Fitting a nanobody to a helical surface of trigger factor

The target is a trigger factor C-terminal domain-containing protein from the Parcubacteria group, and this sequence may cover just one domain of it. The site is mostly helical, with a few loop residues, and mixes polar and hydrophobic side chains. The binder is a 112-residue nanobody. Everything said here about structures and binding comes from computational prediction, not measurement.

Target sequence: MEDVIATYVAELLTKAGIDALPEEFKKDYLQKLRAEVEQRLGIMALGELDEDGLKKFEQIMRENETPDQKMLLEFFNKEIPDFEAKVKKTLAQFSEEFLSSAAKLMDLKKAE

Starting nanobody: EVQLVESGGGLVQAGGSLRLSCVASGILVVVSTLAWYRQPPGNERDWVATIGFLRIEYADSVKGRFTVSRDNAKNTLYLQMNSLEPEDTATYYCWDYNNDIWGQGTLVTVSS

Modelled complex:
Amino acid sequence: MEDVIATYVAELLTKAGIDALPEEFKKDYLQKLRAEVEQRLGIMALGELDEDGLKKFEQIMRENETPDQKMLLEFFNKEIPDFEAKVKKTLAQFSEEFLSSAAKLMDLKKAE
Amino acid sequence: EVQLVESGGGLVQAGGSLRLSCVASGILVVVSTLAWYRQPPGNERDWVATIGFLRIEYADSVKGRFTVSRDNAKNTLYLQMNSLEPEDTATYYCWDYNNDIWGQGTLVTVSS
């Protein structure tokens, strides 16, 4: 796995039943969901770092013009207690919100 | 309220360099998925580059010449444009992928 977030989002689209849409719409929607998931993970990760961790993060960002996903995830796993569990919790919350929204759209279509 | 303000455009000769800025408010640039687009005169907007929390992507036409970066302290997205060509002439926009908000644009004119 090179990109856990892309895999997660693709599986979520399948679970919501959205994969029947035309390929171009699926591509665009997958990118939008990926951006949302990445933002939530980023906010969680930065919020969990202490002052020393934030200094190290800023140094990594200054030294790397093109961030390496593996490097950043290894850094967060090292510096944030229980990082894997916090990632799972964040993704579970996003899944619940997303699937609830998808279910509401299905109800609107049934009402026609 | 999310706002994006581009600046740094101007007239430059072919082969020259220019650095564009996109100052953001209402979001944290470091965790956001942001993009640069450009609109040549009389044409549709073309994607240039995207930077997310964990990824950076470039259009083939600008790879090696353009570099996207962020300054967390200034909450600012940058586009460094080198080896400019006349076909790079366009109004350049930054775009907040997460909120679907566009800046007002900054004009770049590359003369031969």

Numbering runs sequentially along each chain, without an antibody scheme. At the start, the binder's CDR1 loop meets target Ala35, Gly42, Ile43, Leu46 and Phe57. CDR2 reaches target Arg34, Glu38 and a stretch from Thr66 to Phe76, while CDR3 lies along target residues from Gln31 to Gln39.

Every replacement is in the binder. Each variant is built on and compared with the reference, the best design so far, which changes only when a variant beats it.

The binder bearing p.Val31Tyr and p.Tyr97Lys is predicted to stick far worse than the starting design. In the reference, Val31 in CDR1 rests against target Gly42, Ile43 and Leu46, and Tyr97 in CDR3 against target Gln31 and Lys32. The variant finds no reliable placement. Tyrosine may crowd the first spot, or lysine may be repelled by the target's lysine at the second.

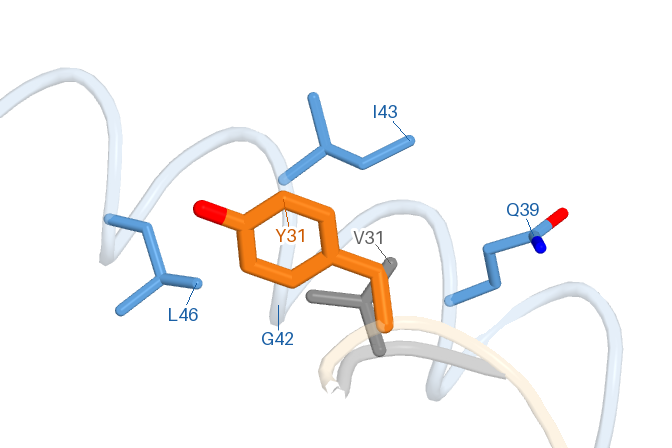
Close-up of p.Val31Tyr laid onto the reference pose near target Gly42, Ile43 and Leu46, with the old side chain gray, the new one orange and target residues blue. In every panel, a dashed line is a polar contact in that particular model; only those that persist from model to model count as bonds in the text.

The single replacement p.Phe53Tyr, in CDR2, falls far short of the reference in the prediction. Phe53 lies against target Glu38, Gly42 and Phe76, and adding just a hydroxyl leaves the binding position uncertain. The ring probably occupies a snug space with neither room nor a partner for a polar tip.

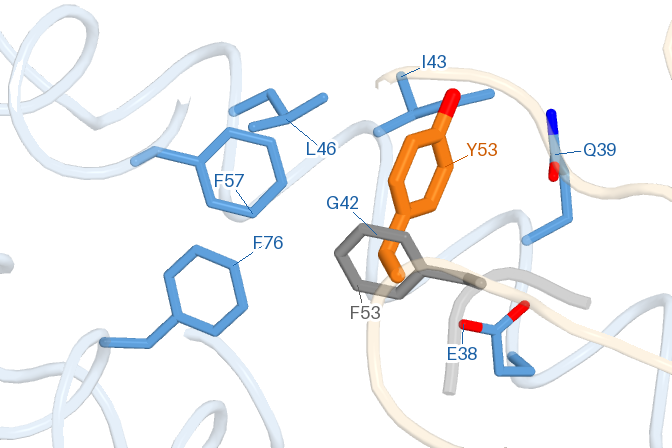
Close-up of p.Phe53Tyr with target Glu38, Gly42, Phe57 and Phe76.

With p.Gly52Ser and p.Arg55Thr, the binder is expected to hold the target more firmly, and this becomes the reference. Gly52 only grazes target Glu38, whereas Ser52 hydrogen bonds to it, as does the backbone of binder Leu54. Thr55 gives up arginine's salt bridge to Glu38 but also removes a positive charge from beside target Arg34. Either change could supply the gain.

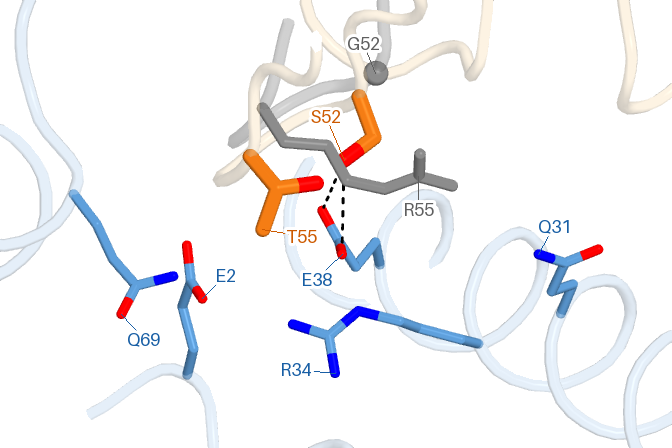
Close-up of p.Gly52Ser and p.Arg55Thr with target Arg34 and Glu38.

Given p.Val30Tyr, p.Ser52His and p.Tyr97Glu, the binder will likely bind far worse, and no dependable pose emerges. Three contacts are disturbed at once: Val30 against target Phe57, the Ser52 hydrogen bond to target Glu38, and Tyr97 along target Gln31, Lys32 and Ala35. The first two positions may lack room for rings, but the causes cannot be separated.

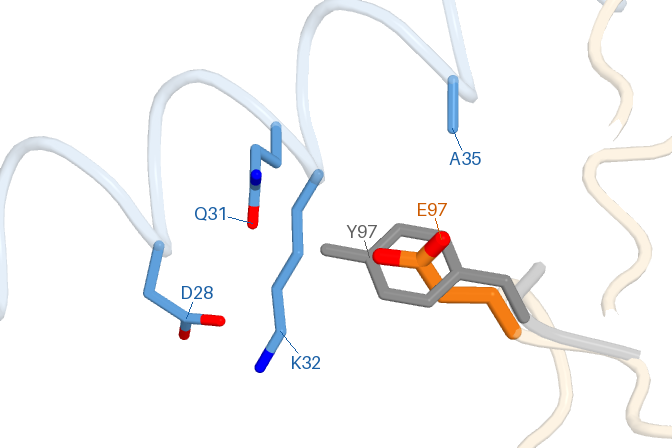
Close-up of p.Tyr97Glu laid onto the reference pose, with target Gln31, Lys32 and Ala35.

In silico, the p.Ser32Gln variant's affinity improves, and it becomes the reference. Serine at this CDR1 position scarcely reaches target Gln39, while the longer glutamine hydrogen bonds to it. Two amides make natural partners, since each can donate and accept. Binder Thr55 also gains a hydrogen bond to target Glu38, though Val31 loses touch with target Leu46.

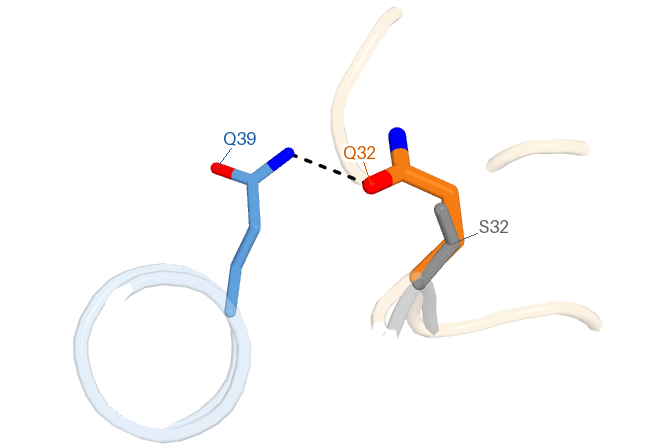
Close-up of p.Ser32Gln with target Gln39.

The binder bearing p.Leu28Ile and p.Leu54Ile is predicted to stick about as well as the reference. Position 28 goes from no consistent contact to brushing target Leu46. Ile54 keeps the backbone bond to target Glu38 and stays against target Gln69 and Leu72, trading Leu73 for Ile5. This looks like an even exchange between similar hydrophobic side chains.

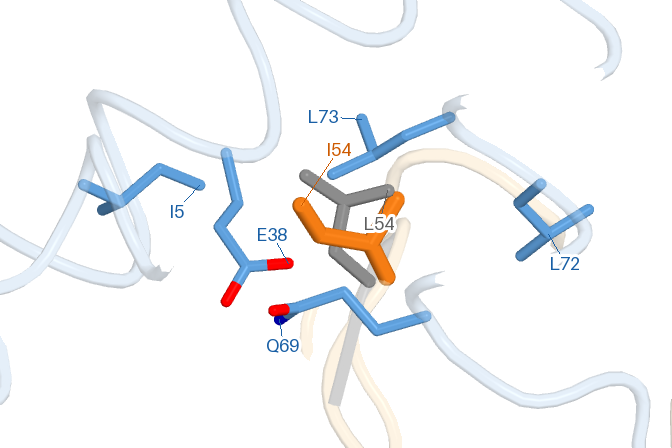
Close-up of p.Leu54Ile with target Ile5, Glu38, Gln69, Leu72 and Leu73.

The set p.Leu54Phe, p.Thr55Arg and p.Ile56Val roughly matches the reference in the model. Phe54 reaches target Ile5 and Leu41 but leaves Leu72 and Leu73, and neighboring Phe53 shifts toward target Leu46 and Phe57. Arg55 loses threonine's bond to target Glu38 and sits near the like-charged Arg34, while Val56 still meets target Thr66. Gains and losses may cancel.

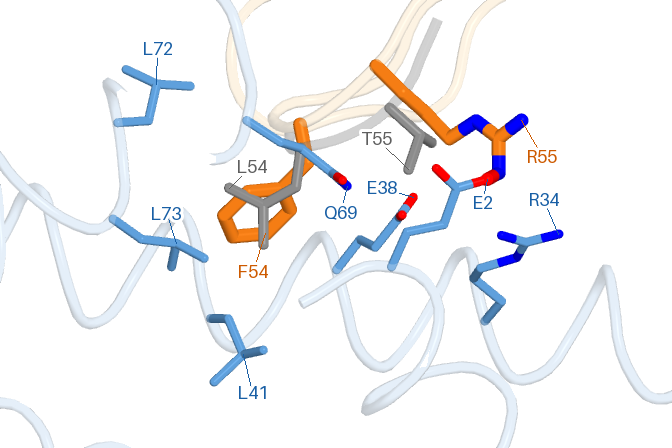
Close-up of p.Leu54Phe and p.Thr55Arg with target Arg34, Glu38, Leu41 and Gln69.

With p.Tyr58Ala and p.Asn98Arg, the modelled hold on the target is far weaker. Arg98 in CDR3 forms a salt bridge with target Glu36, but asparagine's hydrogen bond to the backbone of target Ala35 goes, as does the bond from Ser52 to target Glu38. Tyr58 only skims target Thr66, so any cost of removing it may lie in the loop's shape. A new salt bridge is no guarantee of a gain.

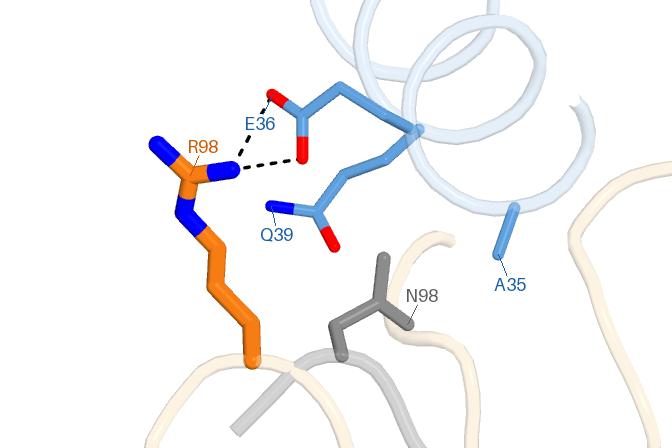
Close-up of p.Asn98Arg with target Ala35, Glu36 and Gln39.

Given p.Ile56Val alone, the binder will likely bind much as before. Both side chains rest against Thr66 in a target loop, so isoleucine's extra carbon seems to add little.

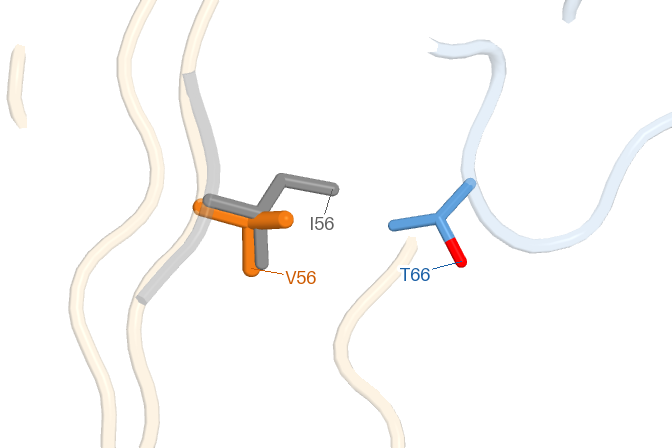
Close-up of p.Ile56Val with target Thr66.

The computed affinity of the p.Thr55Arg variant is on par with the reference. Arginine gives up the hydrogen bond to target Glu38 and forms a salt bridge with target Asp3, while lying against the positively charged Arg34. Attraction and repulsion may balance. This tolerance hints that Ser52 matters more than Thr55 in the earlier gain, although the surrounding design now differs.

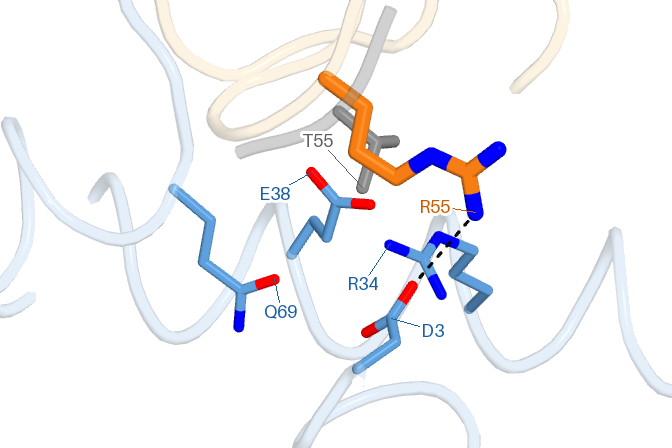
Close-up of p.Thr55Arg with target Asp3, Arg34 and Glu38.

The binder bearing p.Phe53Ala and p.Leu54Gly is predicted to stick far worse, with no well-defined position on the target. In the reference, Phe53 covers target Glu38, Leu41, Gly42 and Phe76, and Leu54 covers target Gln69, Leu72 and Leu73. Stripping both side chains presumably empties the hydrophobic center of the interface.

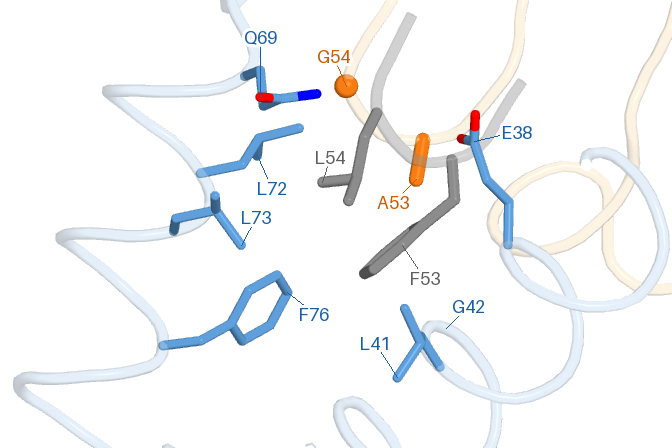
Close-up of p.Phe53Ala and p.Leu54Gly laid onto the reference pose, with target Leu41, Gly42, Leu72, Leu73 and Phe76.

The combination p.Val31Ile, p.Phe53Met and p.Thr55Ile heavily underperforms the reference in the model. Ile31 adds contact with target Ile43 and Leu46, but Met53 leaves the ring's place for target Phe57 and Leu72. Ile55 has no hydroxyl to offer target Glu38, and the backbone bonds from positions 53 and 54 to that residue disappear too. The whole CDR2 tip seems to sit less well.

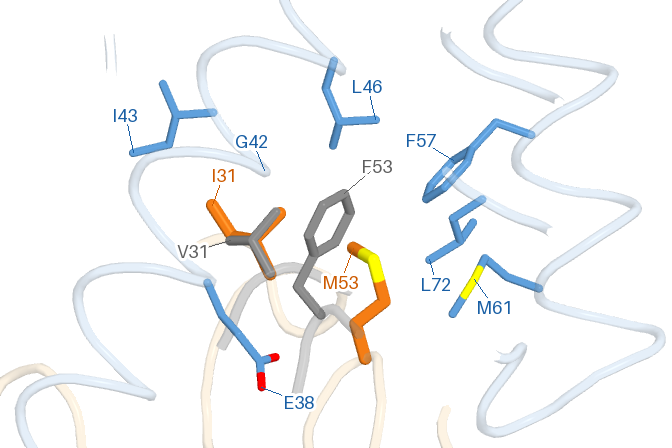
Close-up of p.Phe53Met and p.Val31Ile with target Gly42, Ile43, Leu46, Phe57 and Leu72.

With p.Phe53Leu and p.Asn98Ile, the binder is expected to hold far less firmly. Leu53 meets target Leu72 instead of Leu41, Gly42 and Phe76, and binder Leu54 loses Leu72 and Leu73. Ile98 lies along target Ala35, Glu36 and Gln39 but cannot make asparagine's hydrogen bond. Hydrophobicity alone may not be enough, though either replacement could be responsible.

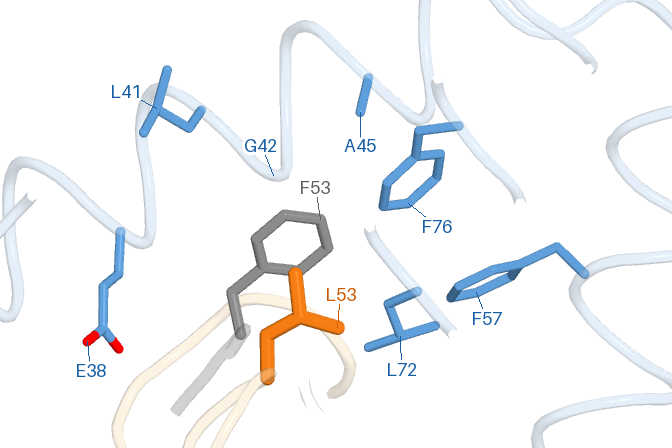
Close-up of p.Phe53Leu with target Leu41, Gly42, Leu72 and Phe76.

Given p.Leu54Gly and p.Thr55Arg, the binder will likely bind far worse. Gly54 only brushes target Gln69, Leu72 and their neighbors, and Phe53 loses target Leu41. Arg55 does form a salt bridge with target Glu38, still close to Arg34. Since p.Thr55Arg alone makes little difference on this reference, the missing leucine side chain is the probable cause.

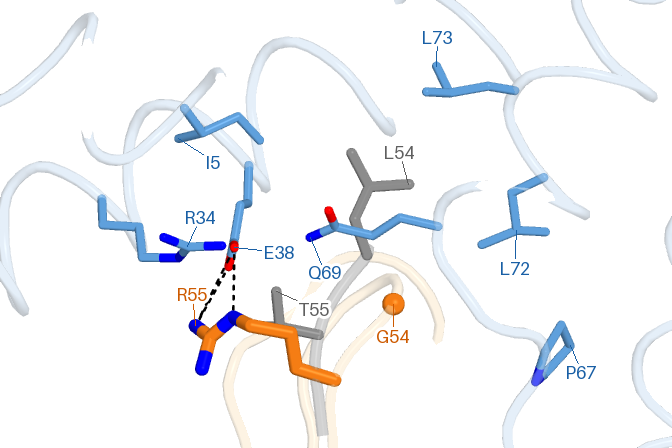
Close-up of p.Leu54Gly and p.Thr55Arg with target Arg34, Glu38, Gln69, Leu72 and Leu73.

In silico, the p.Gln32Lys variant's affinity declines. Lysine still hydrogen bonds to target Gln39 and also lies against it, but binder Asn98 loses its bond to the backbone of target Ala35. That loss, or the cost of bringing a charge to a neutral partner, may explain the drop.

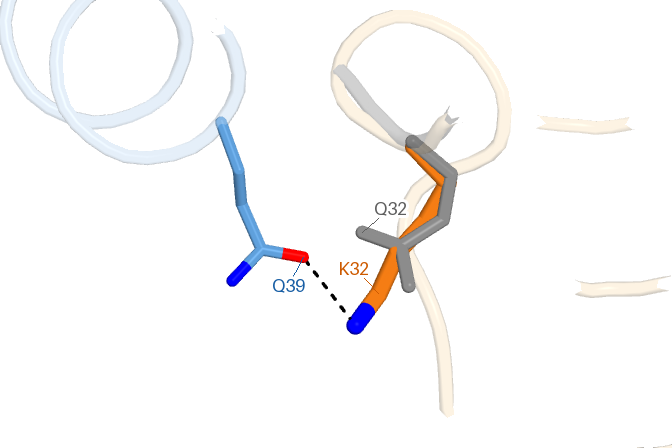
Close-up of p.Gln32Lys with target Gln39.

The binder bearing p.Phe53Ser is predicted to stick far worse, and its placement becomes unreliable. A small polar side chain probably cannot cover target Leu41, Gly42 and Phe76 as the ring does. With nothing else changed, the loss belongs to position 53.

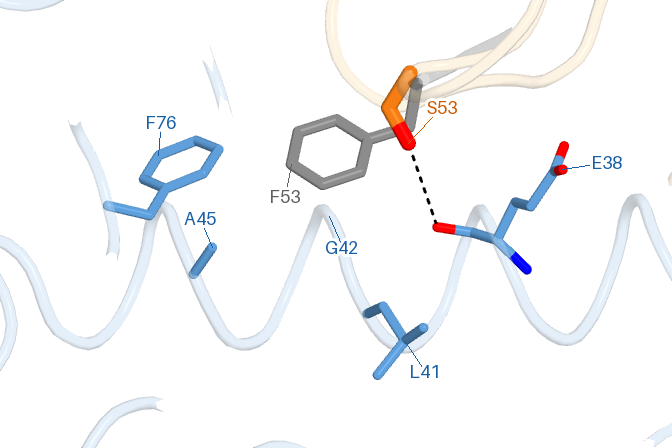
Close-up of p.Phe53Ser with target Glu38, Leu41, Gly42 and Phe76.

The pair p.Phe53Thr and p.Tyr97Arg trails the reference by a wide margin in the prediction. The binder shifts, with Thr53 meeting target Gly42 and Leu46 but no longer Leu41 or Phe76, and Ser52 and Leu54 losing their hydrogen bonds to target Glu38. Arg97 stays by target Gln31 and Ala35 but loses tyrosine's bond to the backbone of target Lys32. The missing ring at 53 is a plausible cause, though arginine may contribute.

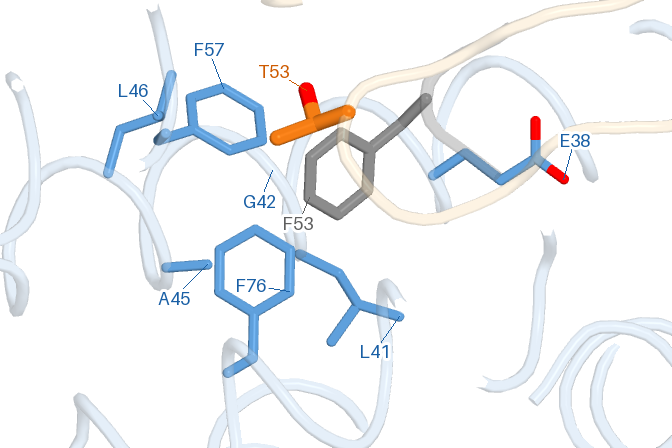
Close-up of p.Phe53Thr with target Glu38, Leu41, Gly42, Leu46 and Phe76.

With p.Val30Ile, p.Leu54Phe and p.Asp100Ser, the modelled hold is firmer, and this becomes the reference. Phe54 keeps leucine's contacts and spreads onto target Ile5, Leu41 and Phe76, while Phe53 moves from target Glu38 and Leu41 toward Leu46 and Phe57. Ile30 stays against target Phe57, and Ser100 just grazes target Lys32, where aspartate has no consistent contact. The two rings seem to fill the hydrophobic surface well, but Phe54 also appears in an earlier tie and cannot take sole credit.

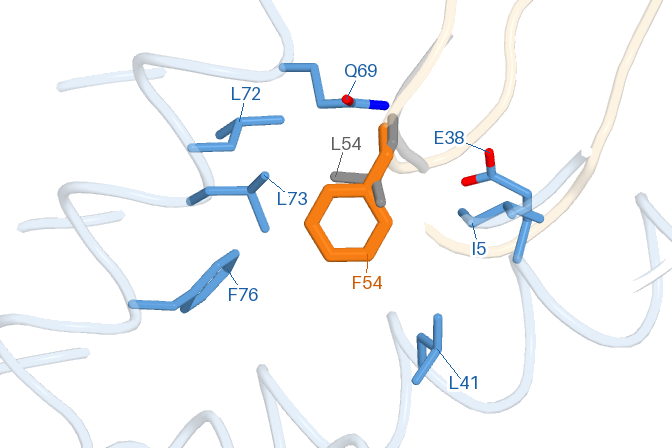
Close-up of p.Leu54Phe with target Ile5, Glu38, Leu41, Gln69, Leu72, Leu73 and Phe76.

Given p.Ile56Val on this new reference, the binder will likely bind about the same. Valine again keeps the contact with target Thr66, which suggests that either branched side chain suffices.

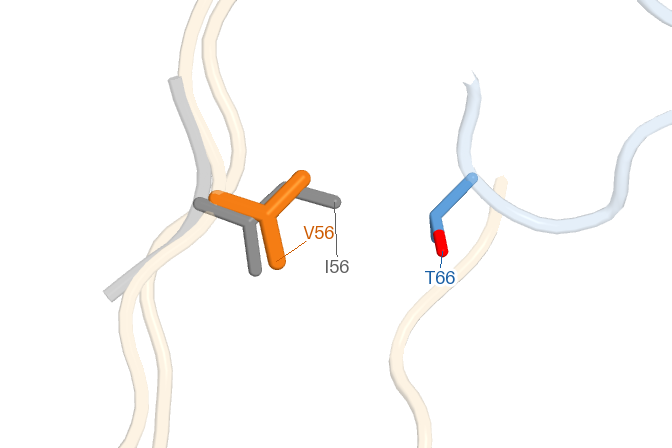
Close-up of p.Ile56Val with target Thr66.

The best design overall carries p.Val30Ile, p.Ser32Gln, p.Gly52Ser, p.Leu54Phe, p.Arg55Thr and p.Asp100Ser. It is predicted to bind far better than the start, with a confidently modelled interface.

Final nanobody: EVQLVESGGGLVQAGGSLRLSCVASGILVIVQTLAWYRQPPGNERDWVATISFFTIEYADSVKGRFTVSRDNAKNTLYLQMNSLEPEDTATYYCWDYNNSIWGQGTLVTVSS

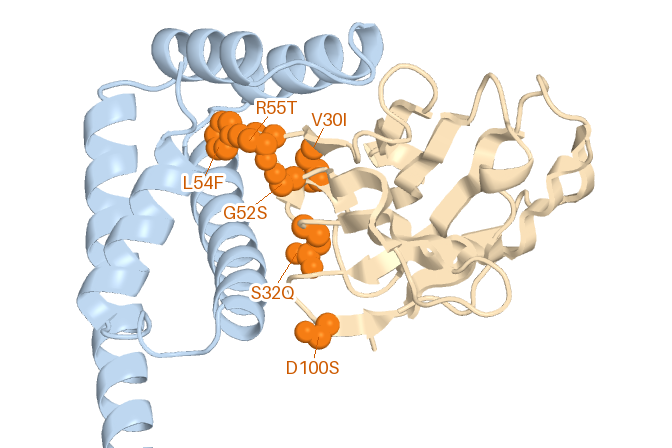
The whole final complex, with the target pale blue, the binder pale orange and the side chains that differ from the start as orange spheres.

Above all, the predictions favor a hydrophobic CDR2 tip. Binder position 53 needs phenylalanine, facing target Gly42, Leu46, Phe57 and Phe76, and every variant that replaces it fares far worse. Position 54 needs a substantial hydrophobic side chain near target Gln69, Leu72 and Leu73. Leucine and isoleucine serve, and the best design uses phenylalanine.

Around that core, the predictions favor neutral hydrogen-bonding groups: Ser52 and Thr55 toward target Glu38, Gln32 toward target Gln39, and Asn98 toward the backbone of target Ala35. Compact hydrophobic residues at binder positions 30 and 31 cover target Phe57 and Ile43, and Tyr97 lies along target Gln31. Position 55 also tolerates arginine, and 56 accepts valine.

The changes to avoid, by these predictions, are losing or hydroxylating the ring at 53, glycine at 54 and lysine at 32. Tyrosine at 30 or 31, histidine at 52, a charge at 97 and replacing Asn98 also deserve caution, though each appears only alongside other changes.